The target was a SUKH-3 domain-containing protein from Streptomyces.

Target sequence: MSDPVLESRKRGFPVVPFPAATDFLTEHAGLRVMHDVQRDDYIDFTAVPVWGHLFEDMAELSSRLGVRLFPVGWDSTDGEVFVIDEGGRFFCMHHTGDYYMGTGKLEAMIALYRSPTQDAEDFYV

Starting minibinder sequence: MVVEFDLGDPNLLEKVKEYVDRRAPDYSPEDREELKSLLEEGFENPEKAVEIAERFEKLAKKIDAPEAASLPILIVLVANYKLSKRQ

Backbone model:
């Protein structure tokens, strides 16, 4: 796991944690929930994998939403990344698009299994 | 440190109860049993998981049990897993 603050700076799209992100990470860091052991599918609430255009894409989403975002977890199944904003809203970033998961952690976790998922575009400013 | 819970483990509830005991040695026996009872109720009643997870979180914060703070989302994830298997 890489430090997202350090890695985001190296990639030119810095992120800075804020209370909603640090509170969530303090409570949930180190938790991994396996939902298909044979496929090595899990949800991880630690720092996300640093890959490709993640921080650039997050900076674009942050600009569209008008809020700061910070990564707080990911799902290994499809590589989707969970991000939180300053007000406690959760979004997931996926190769098919960005989606709103809910406000607060319990609503966000329910959204992982619900369809249809609400498009993050509905919240653009 | 990584704590792993397997949603497909038939002994998951027992393992999470043991986790509560291991991480909460300073809680009163009554508080530990209440947390475990909420886990059991939540795992057994997936349709009520959000309500039960909220009750668990409120109790954990009331008794200053930060080691249990991640368990409310586990209750919801177990519920989602069980409901997905009923289809």
């Amino acid at each position: 796991m890489s430090d997202p603050v350090l890695e985001s700076r190296k990639r030119g799209f810095p992120v800075v944690p804020f209370p909603a992100a640090t509170d969530f990470l303090t409570e949930h860091a180190g938790l991994r929930v396996m939902h298909d052991v044979q496929r090595d599918d899990y949800i991880d609430f630690t720092a996300v994998p640093v890959w490709g255009h993640l921080f650039e894409d997050m900076a674009e989403l942050s600009s569209r939403l008008g809020v700061r975002l910070f990564p707080v977890g990911w799902d290994s199944t499809d590589g989707e990344v969970f991000v939180i904003d300053e007000g406690g809203r959760f979004f997931c970033m996926h190769h098919t698009g960005d989606y709103y998961m809910g406000t607060g952690k319990l609503e966000a976790m329910i959204a992982l299994y619900r369809s249809p998922t609400q498009d993050a575009e509905d919240f653009y400013v | 440190m990584v704590v792993e819970f397997d949603l497909g483990d038939p002994n998951l509830l027992e393992k999470v109860k043991e986790y509560v005991d291991r991480r909460a040695p300073d809680y009163s026996p009554e508080d530990r049993e209440e947390l475990k009872s909420l886990l059991e109720e939540g795992f057994e009643n997936p349709e009520k998981a959000v309500e039960i997870a909220e009750r668990f979180e409120k109790l954990a914060k009331k008794i200053d049990a930060p080691e249990a703070a991640s368990l409310p989302i586990l209750i919801v994830l177990v519920a989602n897993y069980k409901l997905s298997k009923r289809q």

All structures and effects on binding were computed, and none was tested by experiment.

## Step 1: S70L

Binder S70, in helix 4, lay against target H28. Its substitution with leucine was predicted to boost binding. Leucine kept that contact and also reached target L31, probably burying more nonpolar surface, although binder E4 lost its salt bridge to target R32. This variant became the parent sequence for the next step.

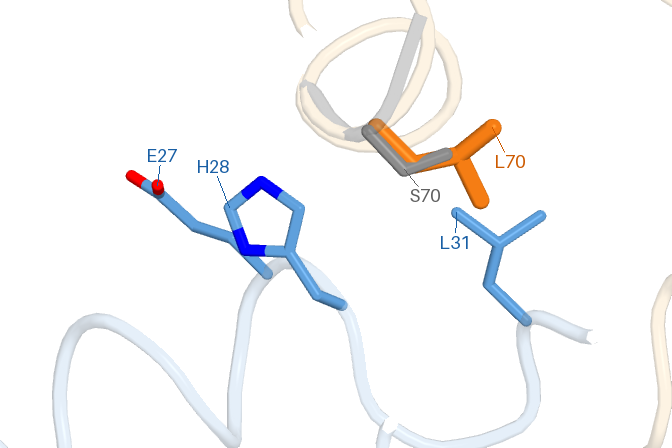
S70L beside target E27, H28 and L31, with the old side chain in gray, the new one in orange and target residues in blue. Throughout, dashed lines are the polar contacts of just the one model drawn; the text goes by what most predictions agree on, which may be fewer bonds.

## Step 2: P72L and Y81D

In binder helix 4, P72 grazed target L106 and Y81 rested on target H35. With both replaced, computed binding went down. L72 met target H28 and K105, D81 contacted target Y113 instead of H35, and binder A69 and I73 lost target E27 and K105, respectively. Either crowding at position 72 or loss of the aromatic ring could have been responsible.

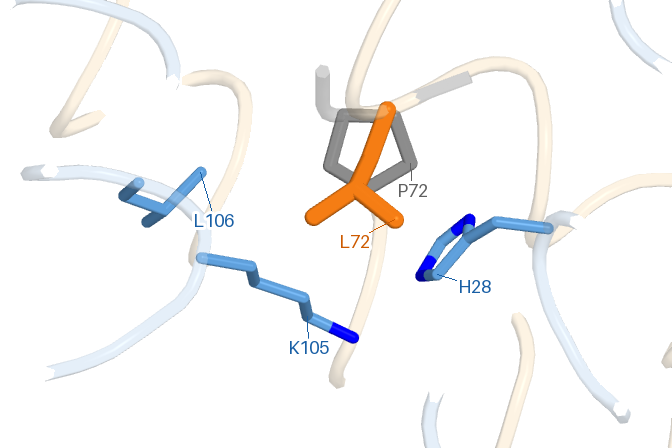
P72L with target H28, K105 and L106.

## Step 3: P72W and N80S

Binder P72, at the edge of target L106, was replaced along with N80, which hydrogen-bonded to the backbone of target M109 and I110. The pair was predicted to be very harmful. W72 hydrogen-bonded to target H28 and touched K105, L106 and M109, but binder A53, A69 and I73 each lost a contact, suggesting crowding. S80 stayed against target Y113 without the hydrogen bonds, so either substitution may have contributed.

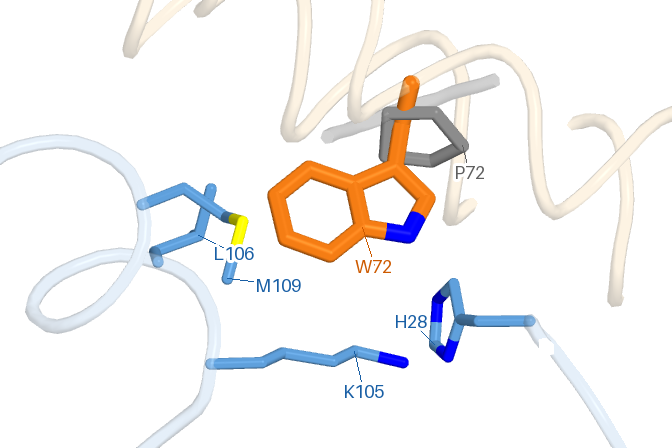
P72W among target H28, K105, L106 and M109.

## Step 4: V2K and L77M

Binder V2, near the N-terminus, skimmed target G30, while L77 in helix 4 contacted target V33, F45, M109 and Y113. Together the substitutions were expected to help. M77 reached target I43 in place of Y113, and K2 came near the like-charged target R32. A better fit of flexible methionine among hydrophobic residues seemed the likelier cause, though it was not isolated. Both entered the parent sequence.

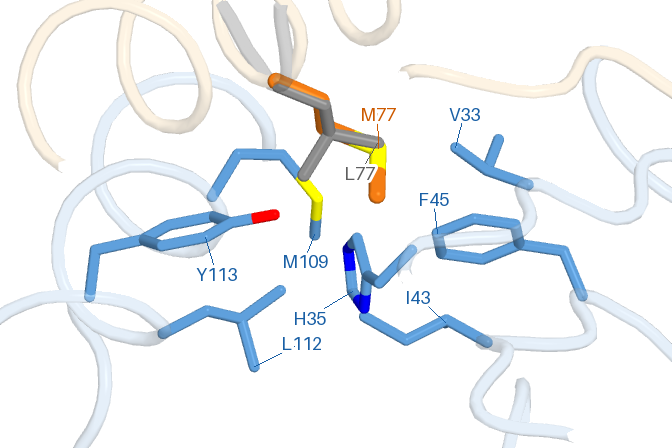
L77M among target V33, I43, F45, M109 and Y113.

## Step 5: V3I

In binder strand 1, V3 formed backbone hydrogen bonds with target G30 and R32. Isoleucine left computed binding about the same. It added a contact with target L31 and preserved the strand pairing, which probably mattered more than the side chain. The parent sequence kept valine.

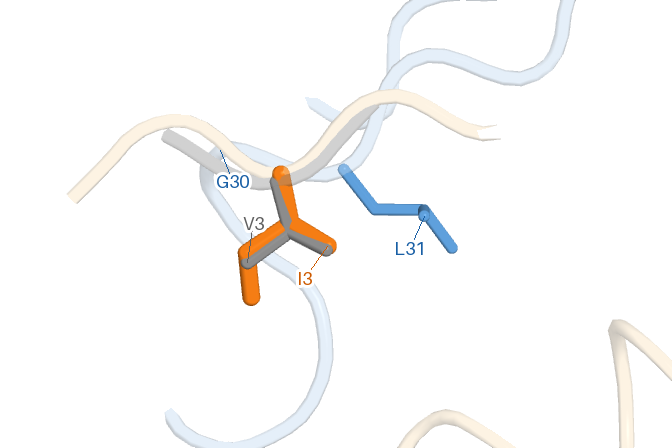
V3I next to target G30 and L31.

## Step 6: G8L

G8, in the binder loop after strand 1, made only marginal contact with target M34. Leucine here was predicted to diminish binding. Its new contacts with target H35 and D36 did not explain the decline; the loop may need the backbone freedom of glycine.

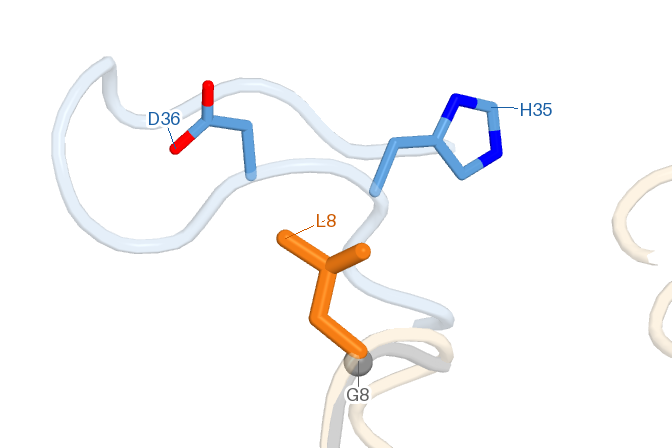
G8L beside target H35 and D36.

## Step 7: N80M

Binder N80, in helix 4, hydrogen-bonded to the target M109 backbone and leaned on target Y113. Computed binding went up with methionine. The hydrogen bond disappeared, but M80 spanned target I110, Y113 and R114, and this broader packing apparently outweighed the loss. Binder L70 also regained contact with target H28. N80M was carried forward.

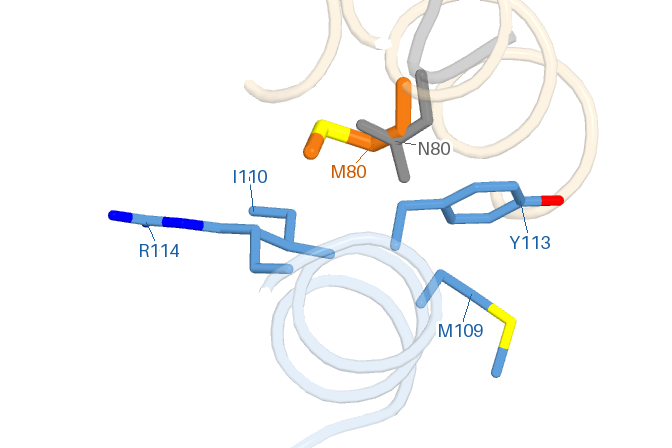
N80M with target M109, I110, Y113 and R114.

## Step 8: V50I and A69R

Binder V50 in helix 3 touched target I110, and A69 in helix 4 touched target E27. The double substitution was expected neither to help nor to hurt, and was not kept. I50 additionally reached target L106, and R69 formed a salt bridge with target E27. Such charge pairs often gain little over interaction with water, though opposing effects of the two substitutions were also possible.

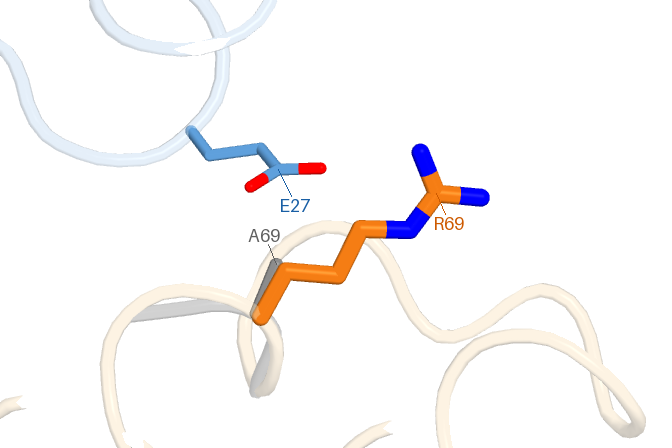
A69R next to target E27.

## Step 9: A53W

Binder A53, in helix 3, sat against target L106. Tryptophan was predicted to diminish binding sharply. It contacted target K105 and L106, while binder L70 and L74 parted from target H28 and V33, respectively. The large ring probably disturbed the seating of helix 4.

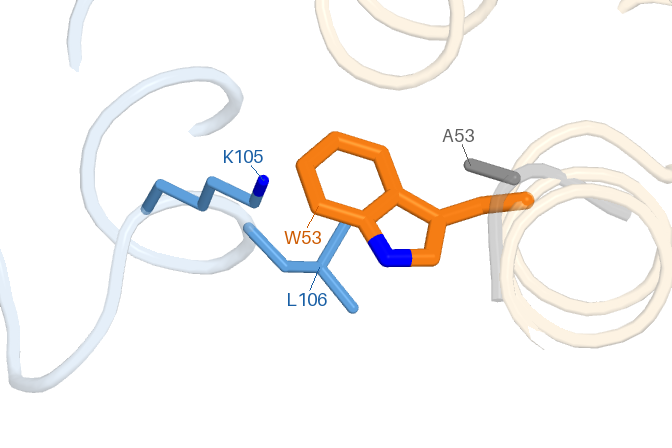
A53W beside target K105 and L106.

## Step 10: A69V

Binder A69, adjoining target E27, was next replaced on its own. Valine was predicted to be harmless but brought no gain, so alanine stayed. V69 kept the contact, and binder K61 formed a salt bridge with target E27. As in step 8, pairing with this glutamate appeared to add little.

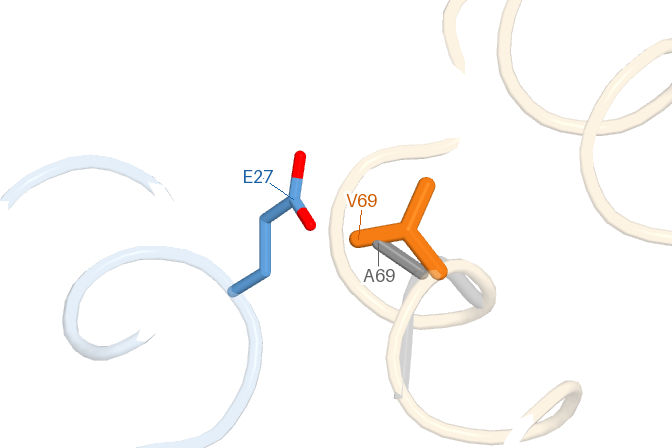
A69V next to target E27.

## Step 11: M1S

The binder's first residue, M1, only brushed target A29 and G30. Computed binding held steady with serine, which was not adopted. S1 retained a faint contact with target G30, consistent with a terminus that contributed little.

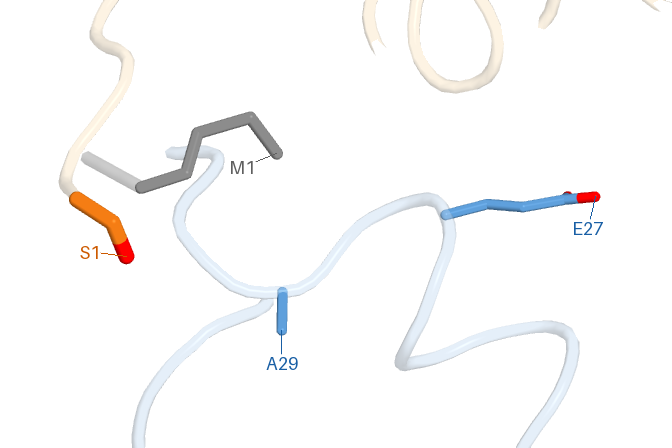
M1S with target E27 and A29.

## Step 12: L7F

Binder loop residue L7 lay against target V33 and H35 and shared backbone hydrogen bonding with M34. Phenylalanine was predicted to be neutral and was set aside. It preserved these interactions, and binder Y81 gained target Y113, but binder L74, M77 and M80 each lost a contact. The gains and losses may have cancelled.

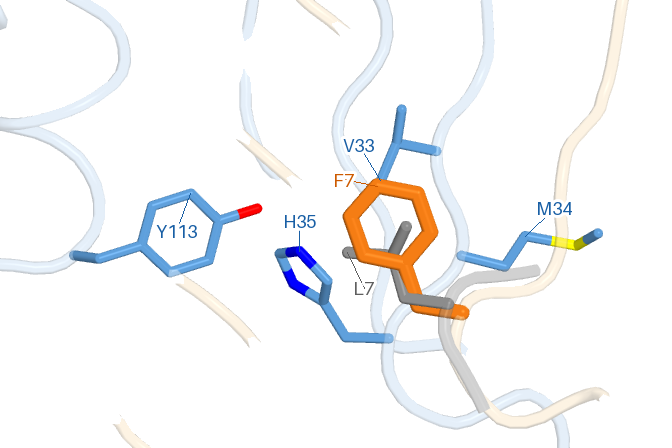
L7F among target V33, M34, H35 and Y113.

## Step 13: M1Q and L70F

Binder M1 lightly touched target A29 and G30, while L70 covered target H28 and L31. Replacing both made no appreciable difference to computed binding, and the parent sequence stood. Q1 and F70 had the same partners as their predecessors, suggesting that leucine already supplied the useful nonpolar contact.

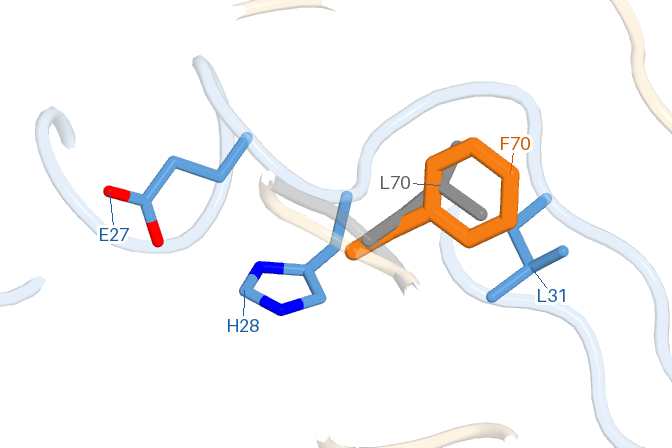
L70F beside target E27, H28 and L31.

## Step 14: F5D and E57Y

Binder F5, in strand 1, rested on target L31 and paired with the backbone of R32 and M34. Binder E57, in helix 3, formed a salt bridge with target K105 near the like-charged E27. The substitutions were expected to hurt severely. The variant could not be placed reliably on the target, leaving its contacts unknown. Putting a charge at a nonpolar strand position and removing the salt bridge were both plausible causes.

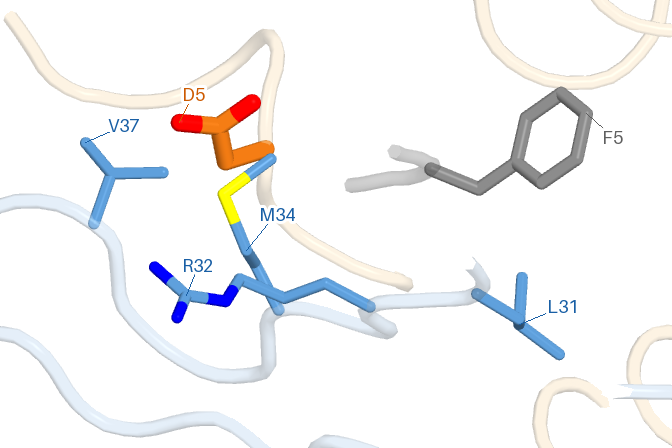
F5D, with the variant superimposed on the parent's pose, near target L31, R32, M34 and V37.

## Step 15: E4F

Binder E4, in strand 1, lay across target R32 and M34. Phenylalanine was predicted to be harmless, without benefit, and was not retained. It touched the same residues, so side-chain reach may have mattered more here than charge.

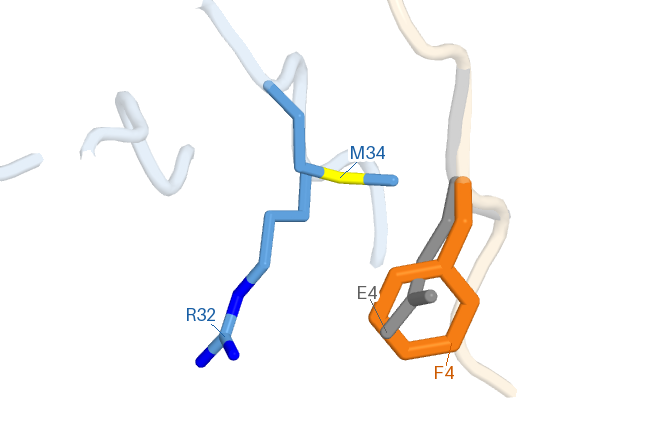
E4F with target R32 and M34.

## Step 16: E4D and L70Y

Binder E4 contacted target R32 and M34, and L70 contacted target H28 and L31. This pair of substitutions was predicted to be harmful. Y70 kept its partners, but both the shorter D4 and binder D6 lost target M34, and binder L74 lost target V33. Since phenylalanine had been tolerated at each position, aspartate's short reach or tyrosine's hydroxyl could have been at fault.

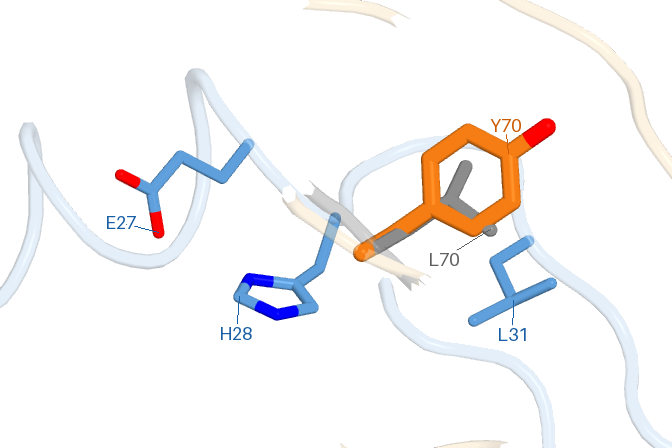
L70Y beside target E27, H28 and L31.

## Step 17: E57D

Binder E57 paired with target K105 while lying close to target E27. With aspartate, computed binding was essentially unchanged, and glutamate was kept. D57 maintained the salt bridge and cleared target E27, but binder K61 approached target K105, perhaps trading one repulsion for another.

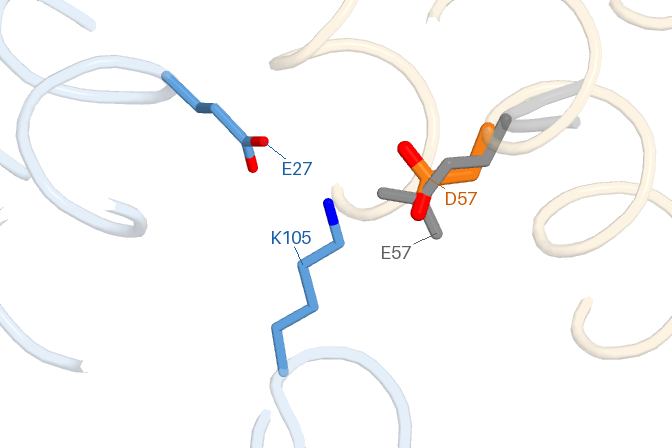
E57D with target E27 and K105.

## Step 18: M77R

Binder M77 nestled among target V33, I43, F45, M109 and Y113. Arginine was expected to hurt. It hydrogen-bonded to the target M109 backbone but lost V33 and F45, and several neighboring contacts shifted. The new bond probably could not repay the cost of placing a charge in this hydrophobic site.

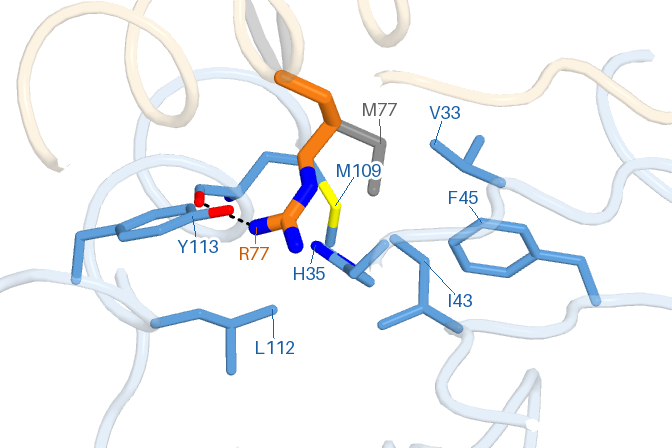
M77R among target V33, I43, F45, M109 and Y113.

## Final design and target preferences

The best design carried V2K, S70L, L77M and N80M and was predicted to bind far better than the starting minibinder.

Final sequence: MKVEFDLGDPNLLEKVKEYVDRRAPDYSPEDREELKSLLEEGFENPEKAVEIAERFEKLAKKIDAPEAALLPILIVMVAMYKLSKRQ

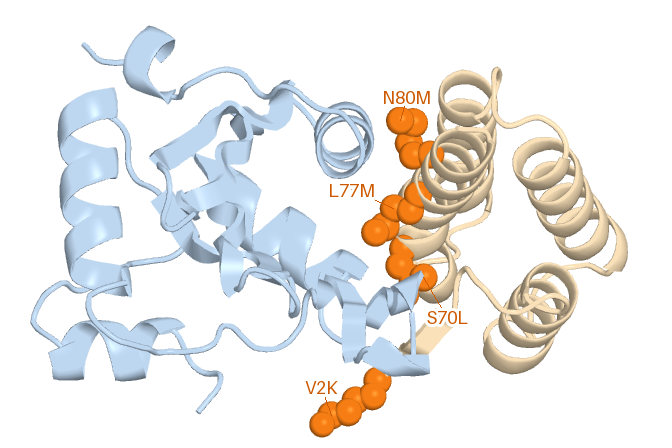
The final complex, with the target in pale blue, the binder in pale orange and side chains that differ from the start as orange spheres.

The predictions favored a binder that combined strand pairing with a hydrophobic helical face. Binder V3, F5 and L7 bonded to the backbone of target G30, R32 and M34. In helix 4, the models favored leucine or possibly phenylalanine at position 70 against target H28 and L31, and methionine at 80 against target I110, Y113 and R114. Position 77 suited an uncharged, flexible side chain among target V33, I43, F45 and M109, although methionine's benefit was seen only together with V2K. Binder I73 was never varied but made broad contacts, and an acidic residue at binder position 57 paired with target K105.

The predictions argued against great bulk at binder position 53, a positive charge at 77 and leucine in place of G8. Less certainly, because these came in pairs, they disfavored large residues at 72, aspartate at 4, 5 or 81, tyrosine at 57 or 70, and serine at 80. Salt bridges to target E27 brought no evident gain, and the modeled improvements all involved fitting nonpolar side chains of moderate size along helix 4.